# Design review: a minibinder against a bacterial ABM domain-containing protein

## The starting design and how it sits

The starting design is a 79-residue helical minibinder that lays its second and third helices against a bacterial ABM domain-containing protein.

Target sequence: MLLQIYFKVSDENGRAFEEMFRDVYVPAMQVQEGYIGSRLLRLFSPEMHSEISARNTEFNYQMNLVFDTEENRRNWAASDEHSVAFPKAQALAEDVAWRAYDVAEEDSFK

Starting binder sequence: NEMVDELSRMFDEIEELIENGADPDEILDLYAQLVVQFDAFEDYVKRYGNDELEEHMREFSERYAPVLEYAKEIYRNMA

Computed backbone of the complex, before any changes:
């Protein structure tokens, strides 16, 4: 399964947010049962979005978190590590939202 | 000490919110601020600690545990 978490982060906090993901969020997830992997995504500039006719969003950062089951993702959400990591991410952001997905089909990344 | 006074105020406020059954979003907003401030104080005590600051750190750690457990129950059905 895939959890997408959308963050609105000021330009001033961008570097701190990226460092927080590497130094706090990733280690916190690596000790969880069923954790598969994650990515932190930074939104392209408004100019780049316009060039490809992409829809705009105020959420300039996105976490993609992959767990083997929704049960294990919920166990992560209820963990001690999450209760420390999520507030640190939230403190660097002006807004947070999320969506969860089943993986219907998948191909390999190269 | 300014950090001790701020943490005492934040613990007093969040403990009152929890006791009164306040809106979970209000509790989590204050909890997020508390986590950041507690971490900063812990680092400060590690660098500049004395017997008085270590006593405050122990007292805050005891207050922190039940607040953390309460926040975990709210987070269980969130992100």
């Amino acid at each position: 399964m895939l959890l997408q978490i959308y963050f609105k982060v000021s330009d001033e906090n961008g570097r701190a947010f990226e460092e927080m993901f590497r130094d706090v969020y990733v280690p916190a997830m690596q000790v969880q049962e069923g954790y598969i992997g994650s990515r932190l995504l930074r939104l392209f500039s408004p100019e780049m979005h316009s060039e490809i006719s992409a829809r705009n969003t105020e959420f300039n950062y996105q976490m993609n978190l992959v767990f083997d089951t929704e049960e294990n993702r919920r166990n992560w959400a209820a963990s001690d590590e999450h209760s420390v990591a999520f507030p640190k991410a939230q403190a660097l952001a002006e807004d947070v939202a999320w969506r969860a997905y089943d993986v219907a089909e998948e191909d390999s990344f190269k | 000490n300014e950090m001790v006074d701020e943490l005492s105020r934040m613990f007093d406020e969040i403990e009152e919110l929890i006791e009164n059954g306040a809106d979970p979003d209000e509790i989590l907003d204050l909890y997020a601020q508390l986590v950041v401030q507690f971490d900063a104080f812990e680092d400060y005590v590690k660098r500049y600690g004395n017997d008085e600051l270590e006593e405050h750190m122990r007292e805050f750690s005891e207050r922190y545990a039940p607040v953390l457990e309460y926040a975990k129950e709210i987070y269980r059905n969130m992100a």

All structures and binding changes here come from a model's prediction and assessment of each interface, not from measurement.

On binder helix 2, Tyr31 lies against target Ser83 and Pro87 and hydrogen bonds to the Ser83 backbone. Binder Ala32 also meets target Pro87, binder Val35 rests on target Val84, Pro87 and Lys88, and binder Asp39 forms a salt bridge with that lysine.

On helix 3, binder Lys72 touches target Ser79 and pairs with target Asp80, which also has the like-charged binder Glu69 nearby. Binder Tyr75 covers target His82, Ser83 and Phe86, while binder Arg76 leans on target Ala78. The binder's last residues, Met78 and Ala79, reach Trp98 on a target strand.

Each design below is a mutation of the baseline, meaning the best design up to that point, and is compared with it. Mutated positions are always the binder's.

## Helix 2 and the C-terminal tip

The first design changes aspartate 29 to isoleucine, at a helix 2 position with no stable contact with the target. Predicted binding is about the same. Isoleucine finds no lasting partner either, and Asp29 stays.

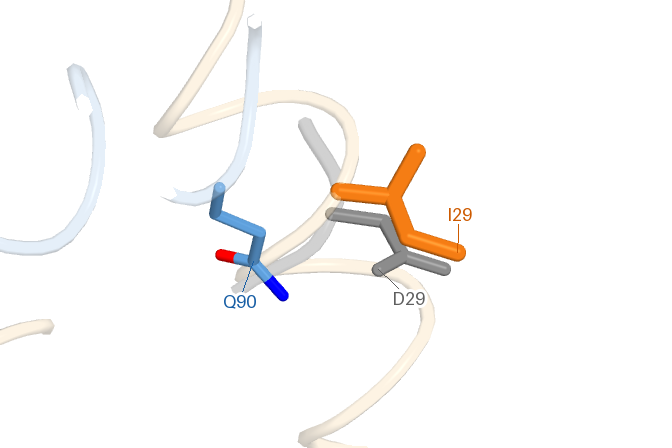
Aspartate 29 to isoleucine near target Gln90, with the old side chain in gray, the new one in orange and target residues in blue. Dashes in these pictures mark polar contacts in a single prediction; a bond that most other predictions lack is treated as absent in the text.

At the end of helix 3, the next mutation is methionine 78 to phenylalanine. The methionine lies against target Trp98 and makes a backbone hydrogen bond to target Arg73. The model sees little difference in binding, so Met78 remains. Phenylalanine still meets the tryptophan, without the hydrogen bond, and its ring appears to offer no net advantage.

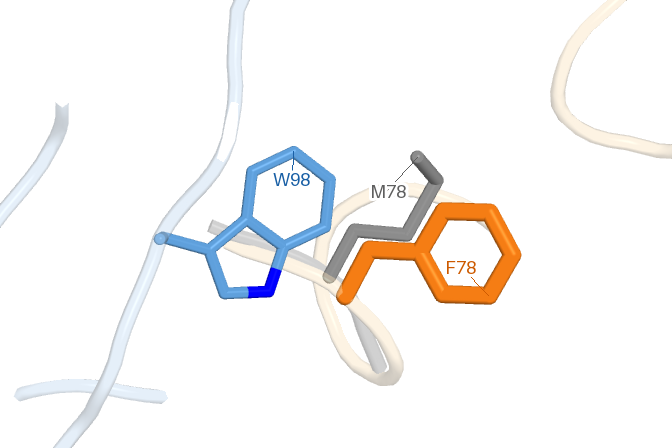
Methionine 78 to phenylalanine beside target Trp98.

Alanine 79 to leucine alters the last residue, which touches target Trp98 and hydrogen bonds through its backbone to target His82. This design is predicted to bind far better and becomes the baseline. Leucine keeps those contacts and also reaches target Ile5 and Phe86, probably filling a hydrophobic patch that a methyl group leaves mostly open. Elsewhere, target Gln90 gains a hydrogen bond from binder Asp29 and contact with binder Ala32, and binder Lys72 now touches target Ser83. Binder Met78 loses its bond to target Arg73.

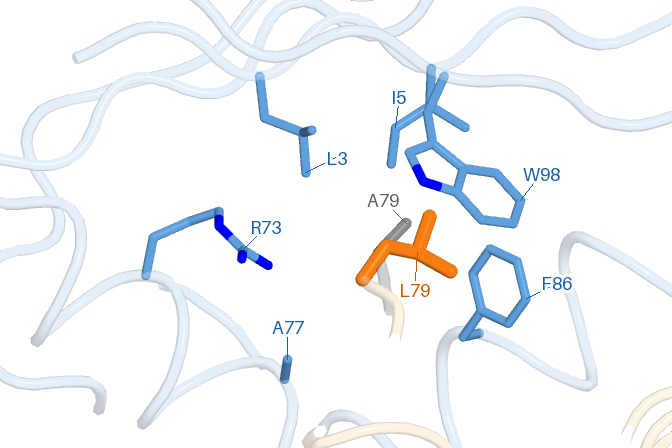
Alanine 79 to leucine among target Leu3, Ile5, Arg73, Ala77, Phe86 and Trp98.

## Along the target's helical face

Lysine 72 to arginine changes the helix 3 residue that forms the salt bridge with target Asp80 and lies along target Ala78, Ser79 and Ser83. Binding is predicted to be worse, and lysine is retained. Arginine preserves the salt bridge but no longer fits closely against target Asp80 or Ser83. Although binder Glu69 is no longer near the target's like charge, the broad guanidinium group seems to suit this surface less well.

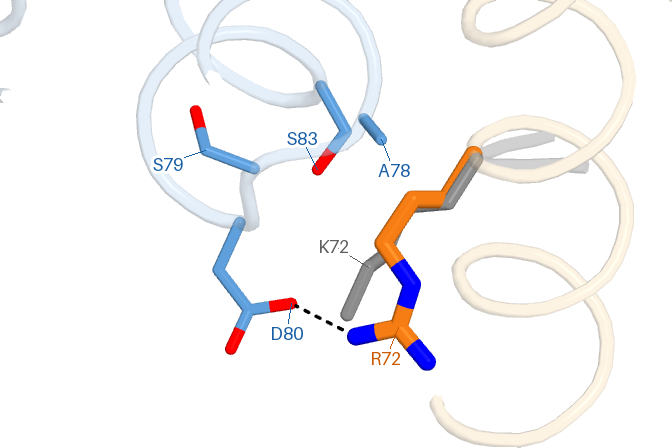
Lysine 72 to arginine with target Ala78, Ser79, Asp80 and Ser83.

On helix 2, leucine 28 to histidine replaces a side chain that only grazes target Gln90. The design is predicted to bind worse and is set aside. Histidine merely brushes target Phe86 and Gln90. Binder Ala32 loses target Gln90 and binder Lys72 loses target Ser83, while binder Arg76 gains target Arg74 and binder Met78 makes a backbone hydrogen bond to target Trp98. These scattered changes suggest that the polar ring shifts how the binder sits.

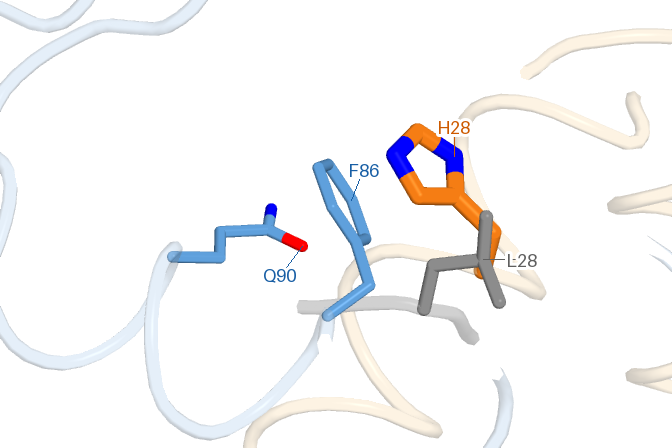
Leucine 28 to histidine near target Phe86 and Gln90.

Back on helix 3, arginine 76 to lysine swaps the basic residue resting on target Ala78. Predicted binding is better, and the mutation joins Leu79 in the baseline. Lysine rests on the same alanine, so the contacts do not explain the gain.

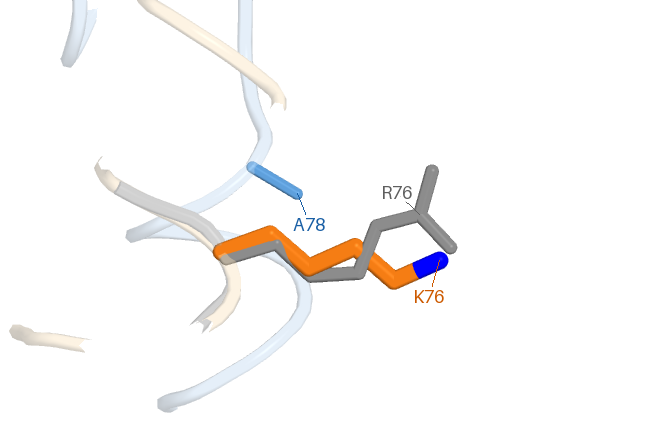
Arginine 76 to lysine beside target Ala78.

Lysine 72 to histidine returns to the partner of target Asp80, which in this baseline also touches target Ser83. The model predicts far worse binding, and the mutation is dropped. It cannot place this binder reliably, so no new contacts can be described. Histidine is shorter and mostly uncharged at neutral pH, making it a plausibly poor partner for the aspartate.

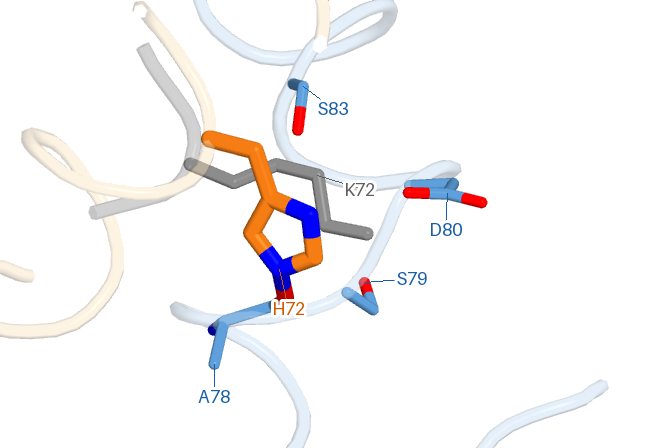
Lysine 72 to histidine with target Ala78, Ser79, Asp80 and Ser83.

One helical turn earlier, leucine 68 to glutamine changes a residue in contact with target Ser83. This design is expected to bind better, and Gln68 is carried forward with Lys76 and Leu79. Glutamine hydrogen bonds to the serine. The likely benefit is that a polar target residue now has a polar partner where it previously met hydrocarbon.

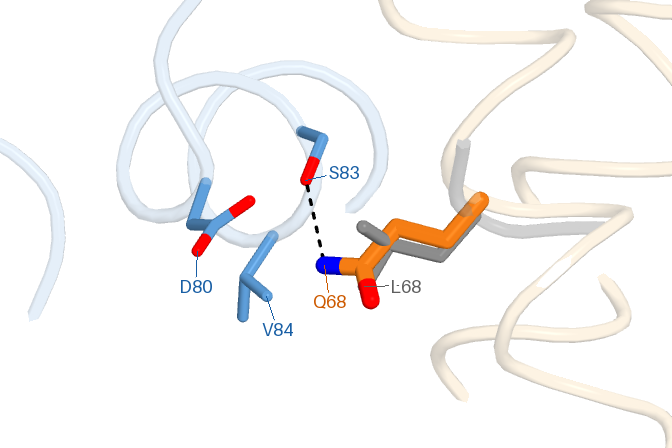
Leucine 68 to glutamine near target Asp80, Ser83 and Val84.

## The periphery and the patch around target Trp98

Glutamate 26 to aspartate shortens a helix 2 side chain that has no persistent contact with the target. Computed binding is essentially unchanged, as is the baseline. The aspartate carries the same charge and likewise stays out of the interface.

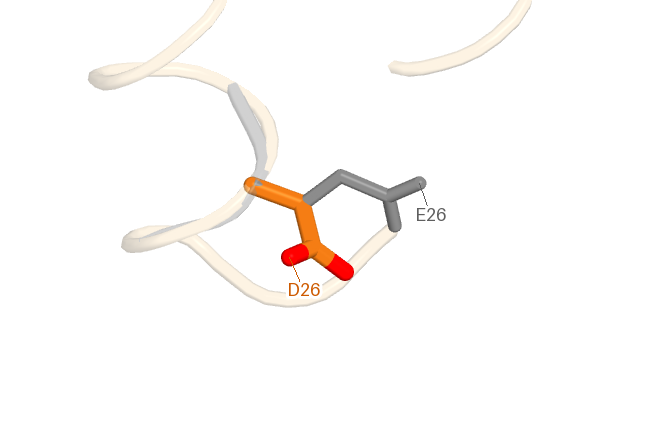
Glutamate 26 to aspartate, with no target residue close enough to draw.

At the tip, leucine 79 to threonine replaces the residue that sits against target Ile5, Phe86 and Trp98 and bonds through its backbone to target His82. Predicted binding is far worse, so leucine stays. Threonine still touches target Phe86 and Trp98, hydrogen bonds to target His82 and makes a backbone bond to target Arg73, but it misses target Ile5. Polar contacts apparently cannot replace leucine's nonpolar reach.

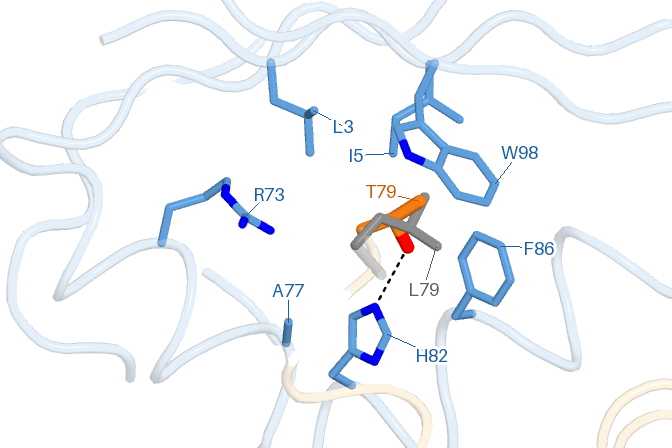
Leucine 79 to threonine among target residues including Ile5, Arg73, His82, Phe86 and Trp98.

Leucine 79 to serine starts from the same contacts with target Ile5, His82, Phe86 and Trp98. The design is predicted to bind worse and is not kept. Serine leaves the patch and only skims target Arg73, Arg74 and Ala77, again consistent with a need for hydrophobic bulk. The contacts do not show why it costs less than threonine.

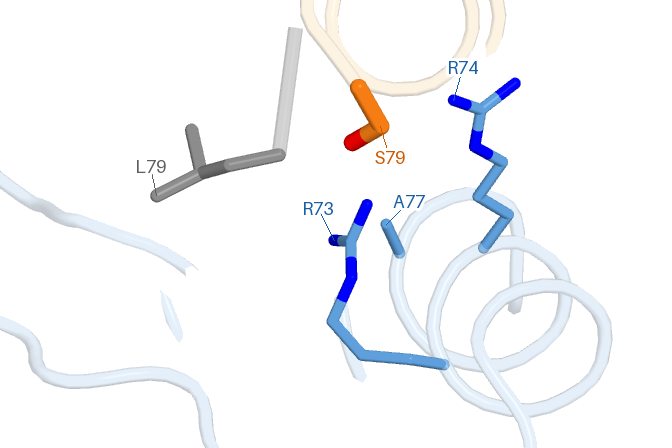
Leucine 79 to serine near target Arg73, Arg74 and Ala77, with the old binder laid onto the new pose.

On helix 1, aspartate 12 to threonine removes a charge from a position with no regular target partner. The prediction is about level with the baseline, which stands. Threonine does not engage the target either, probably because the site is too distant.

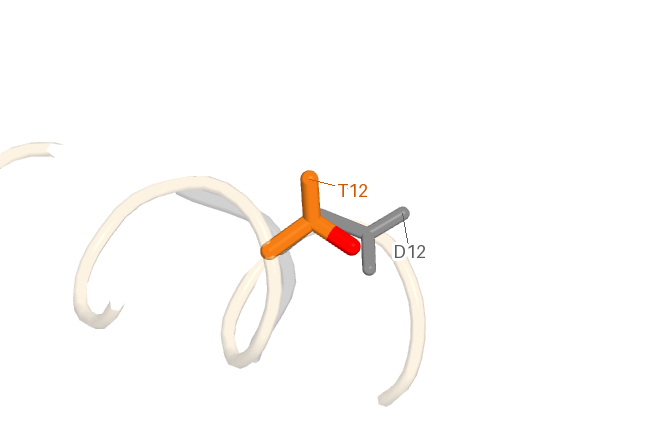
Aspartate 12 to threonine, with no target residue within drawing range.

## Binder helices 2 and 3

Tyrosine 31 to asparagine replaces the helix 2 ring that covers target Ser83 and Pro87 and hydrogen bonds to the serine's backbone. Modelled binding is far worse, and tyrosine is retained. Asparagine scarcely reaches target Pro87. Binder Gln68 also loses its bond to target Ser83, although binder Ala32 picks up target Ala91. Tyrosine probably matters both for its flat surface against the proline and for the length that brings its hydroxyl to the target backbone.

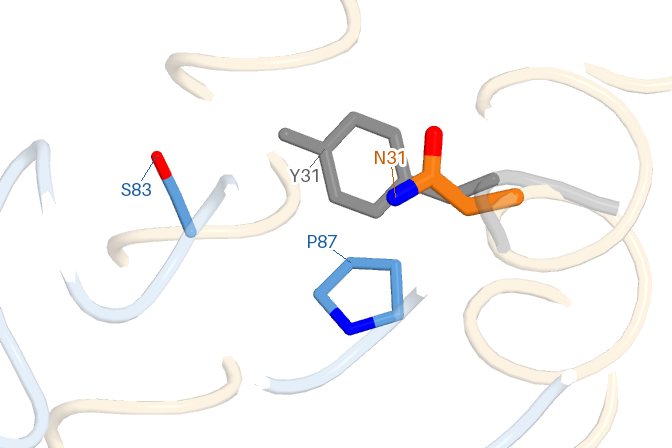
Tyrosine 31 to asparagine beside target Ser83 and Pro87.

Histidine 56 to aspartate puts an acid at a helix 3 position that makes no sustained target contact. Binding is predicted to be much the same, and His56 remains. The aspartate is also clear of the target, which likely explains the indifference.

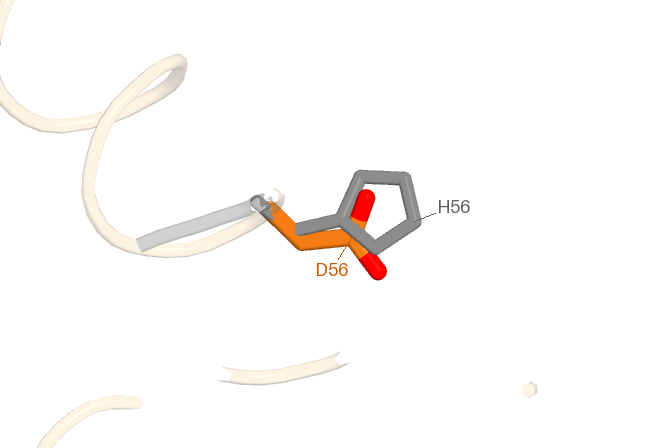
Histidine 56 to aspartate, with no target residue near enough to show.

Lysine 72 to serine shortens the side chain that runs along target Ser79, Asp80 and Ser83 and pairs with the aspartate. The model expects worse binding, so the baseline holds. Serine forms no salt bridge and has only glancing contact with target Ala77, Ala78, Ser79 and Ser83. Binder Glu69 is no longer close to target Asp80, but that apparently does not offset the lost charge and reach.

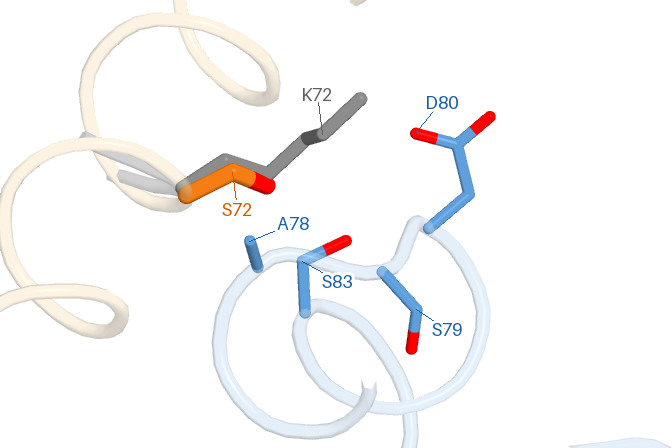
Lysine 72 to serine with target Ala78, Ser79, Asp80 and Ser83.

Lysine 76 to asparagine places a shorter, neutral residue where lysine leans on target Ala78. This design is predicted to bind far worse and is discarded. Asparagine still touches the alanine, but binder Leu79 loses its contact with target Ile5 and its backbone bond to target His82. Asparagine is a poor helix former, so it may unsettle the last turn that positions the leucine.

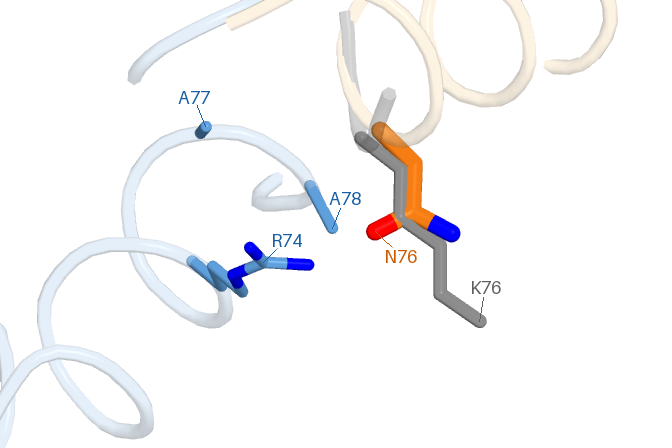
Lysine 76 to asparagine near target Arg74, Ala77 and Ala78.

## The whole interface

The best design combines alanine 79 to leucine, arginine 76 to lysine and leucine 68 to glutamine. It is predicted to bind far better than the start, and the model is confident in its interface.

Final binder sequence: NEMVDELSRMFDEIEELIENGADPDEILDLYAQLVVQFDAFEDYVKRYGNDELEEHMREFSERYAPVQEYAKEIYKNML

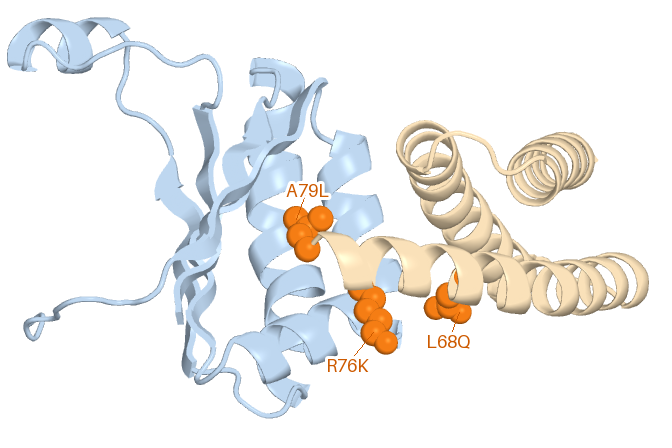
The final complex, with the target in pale blue, the binder in pale orange and the side chains that differ from the start as orange spheres.

The predictions favor a binder that follows the target's helical surface from Ala78 to Gln90 and extends a hydrophobic side chain to target Ile5, Phe86 and Trp98. Leucine at binder position 79 does this best among the residues tried. Along the helices, the preferred binder residues are tyrosine at 31 against target Ser83 and Pro87, a hydrogen-bonding glutamine at 68 for target Ser83, and lysine at 72 for target Asp80. Lysine is also preferred at binder position 76, though the reason is less clear.

Binder Ala32, Val35, Asp39 and Tyr75 contribute modelled contacts too, but their alternatives are untested. The mutations tried at binder positions 12, 26, 29, 56 and 78 make little predicted difference, although the test at 29 precedes its hydrogen bond to target Gln90.

On the binder, the predictions argue against small or polar residues at 79, asparagine at 31 or 76, and histidine at 28. They also disfavor every replacement tried for Lys72, including arginine, which suggests that this part of the target needs a matching shape as well as a positive charge.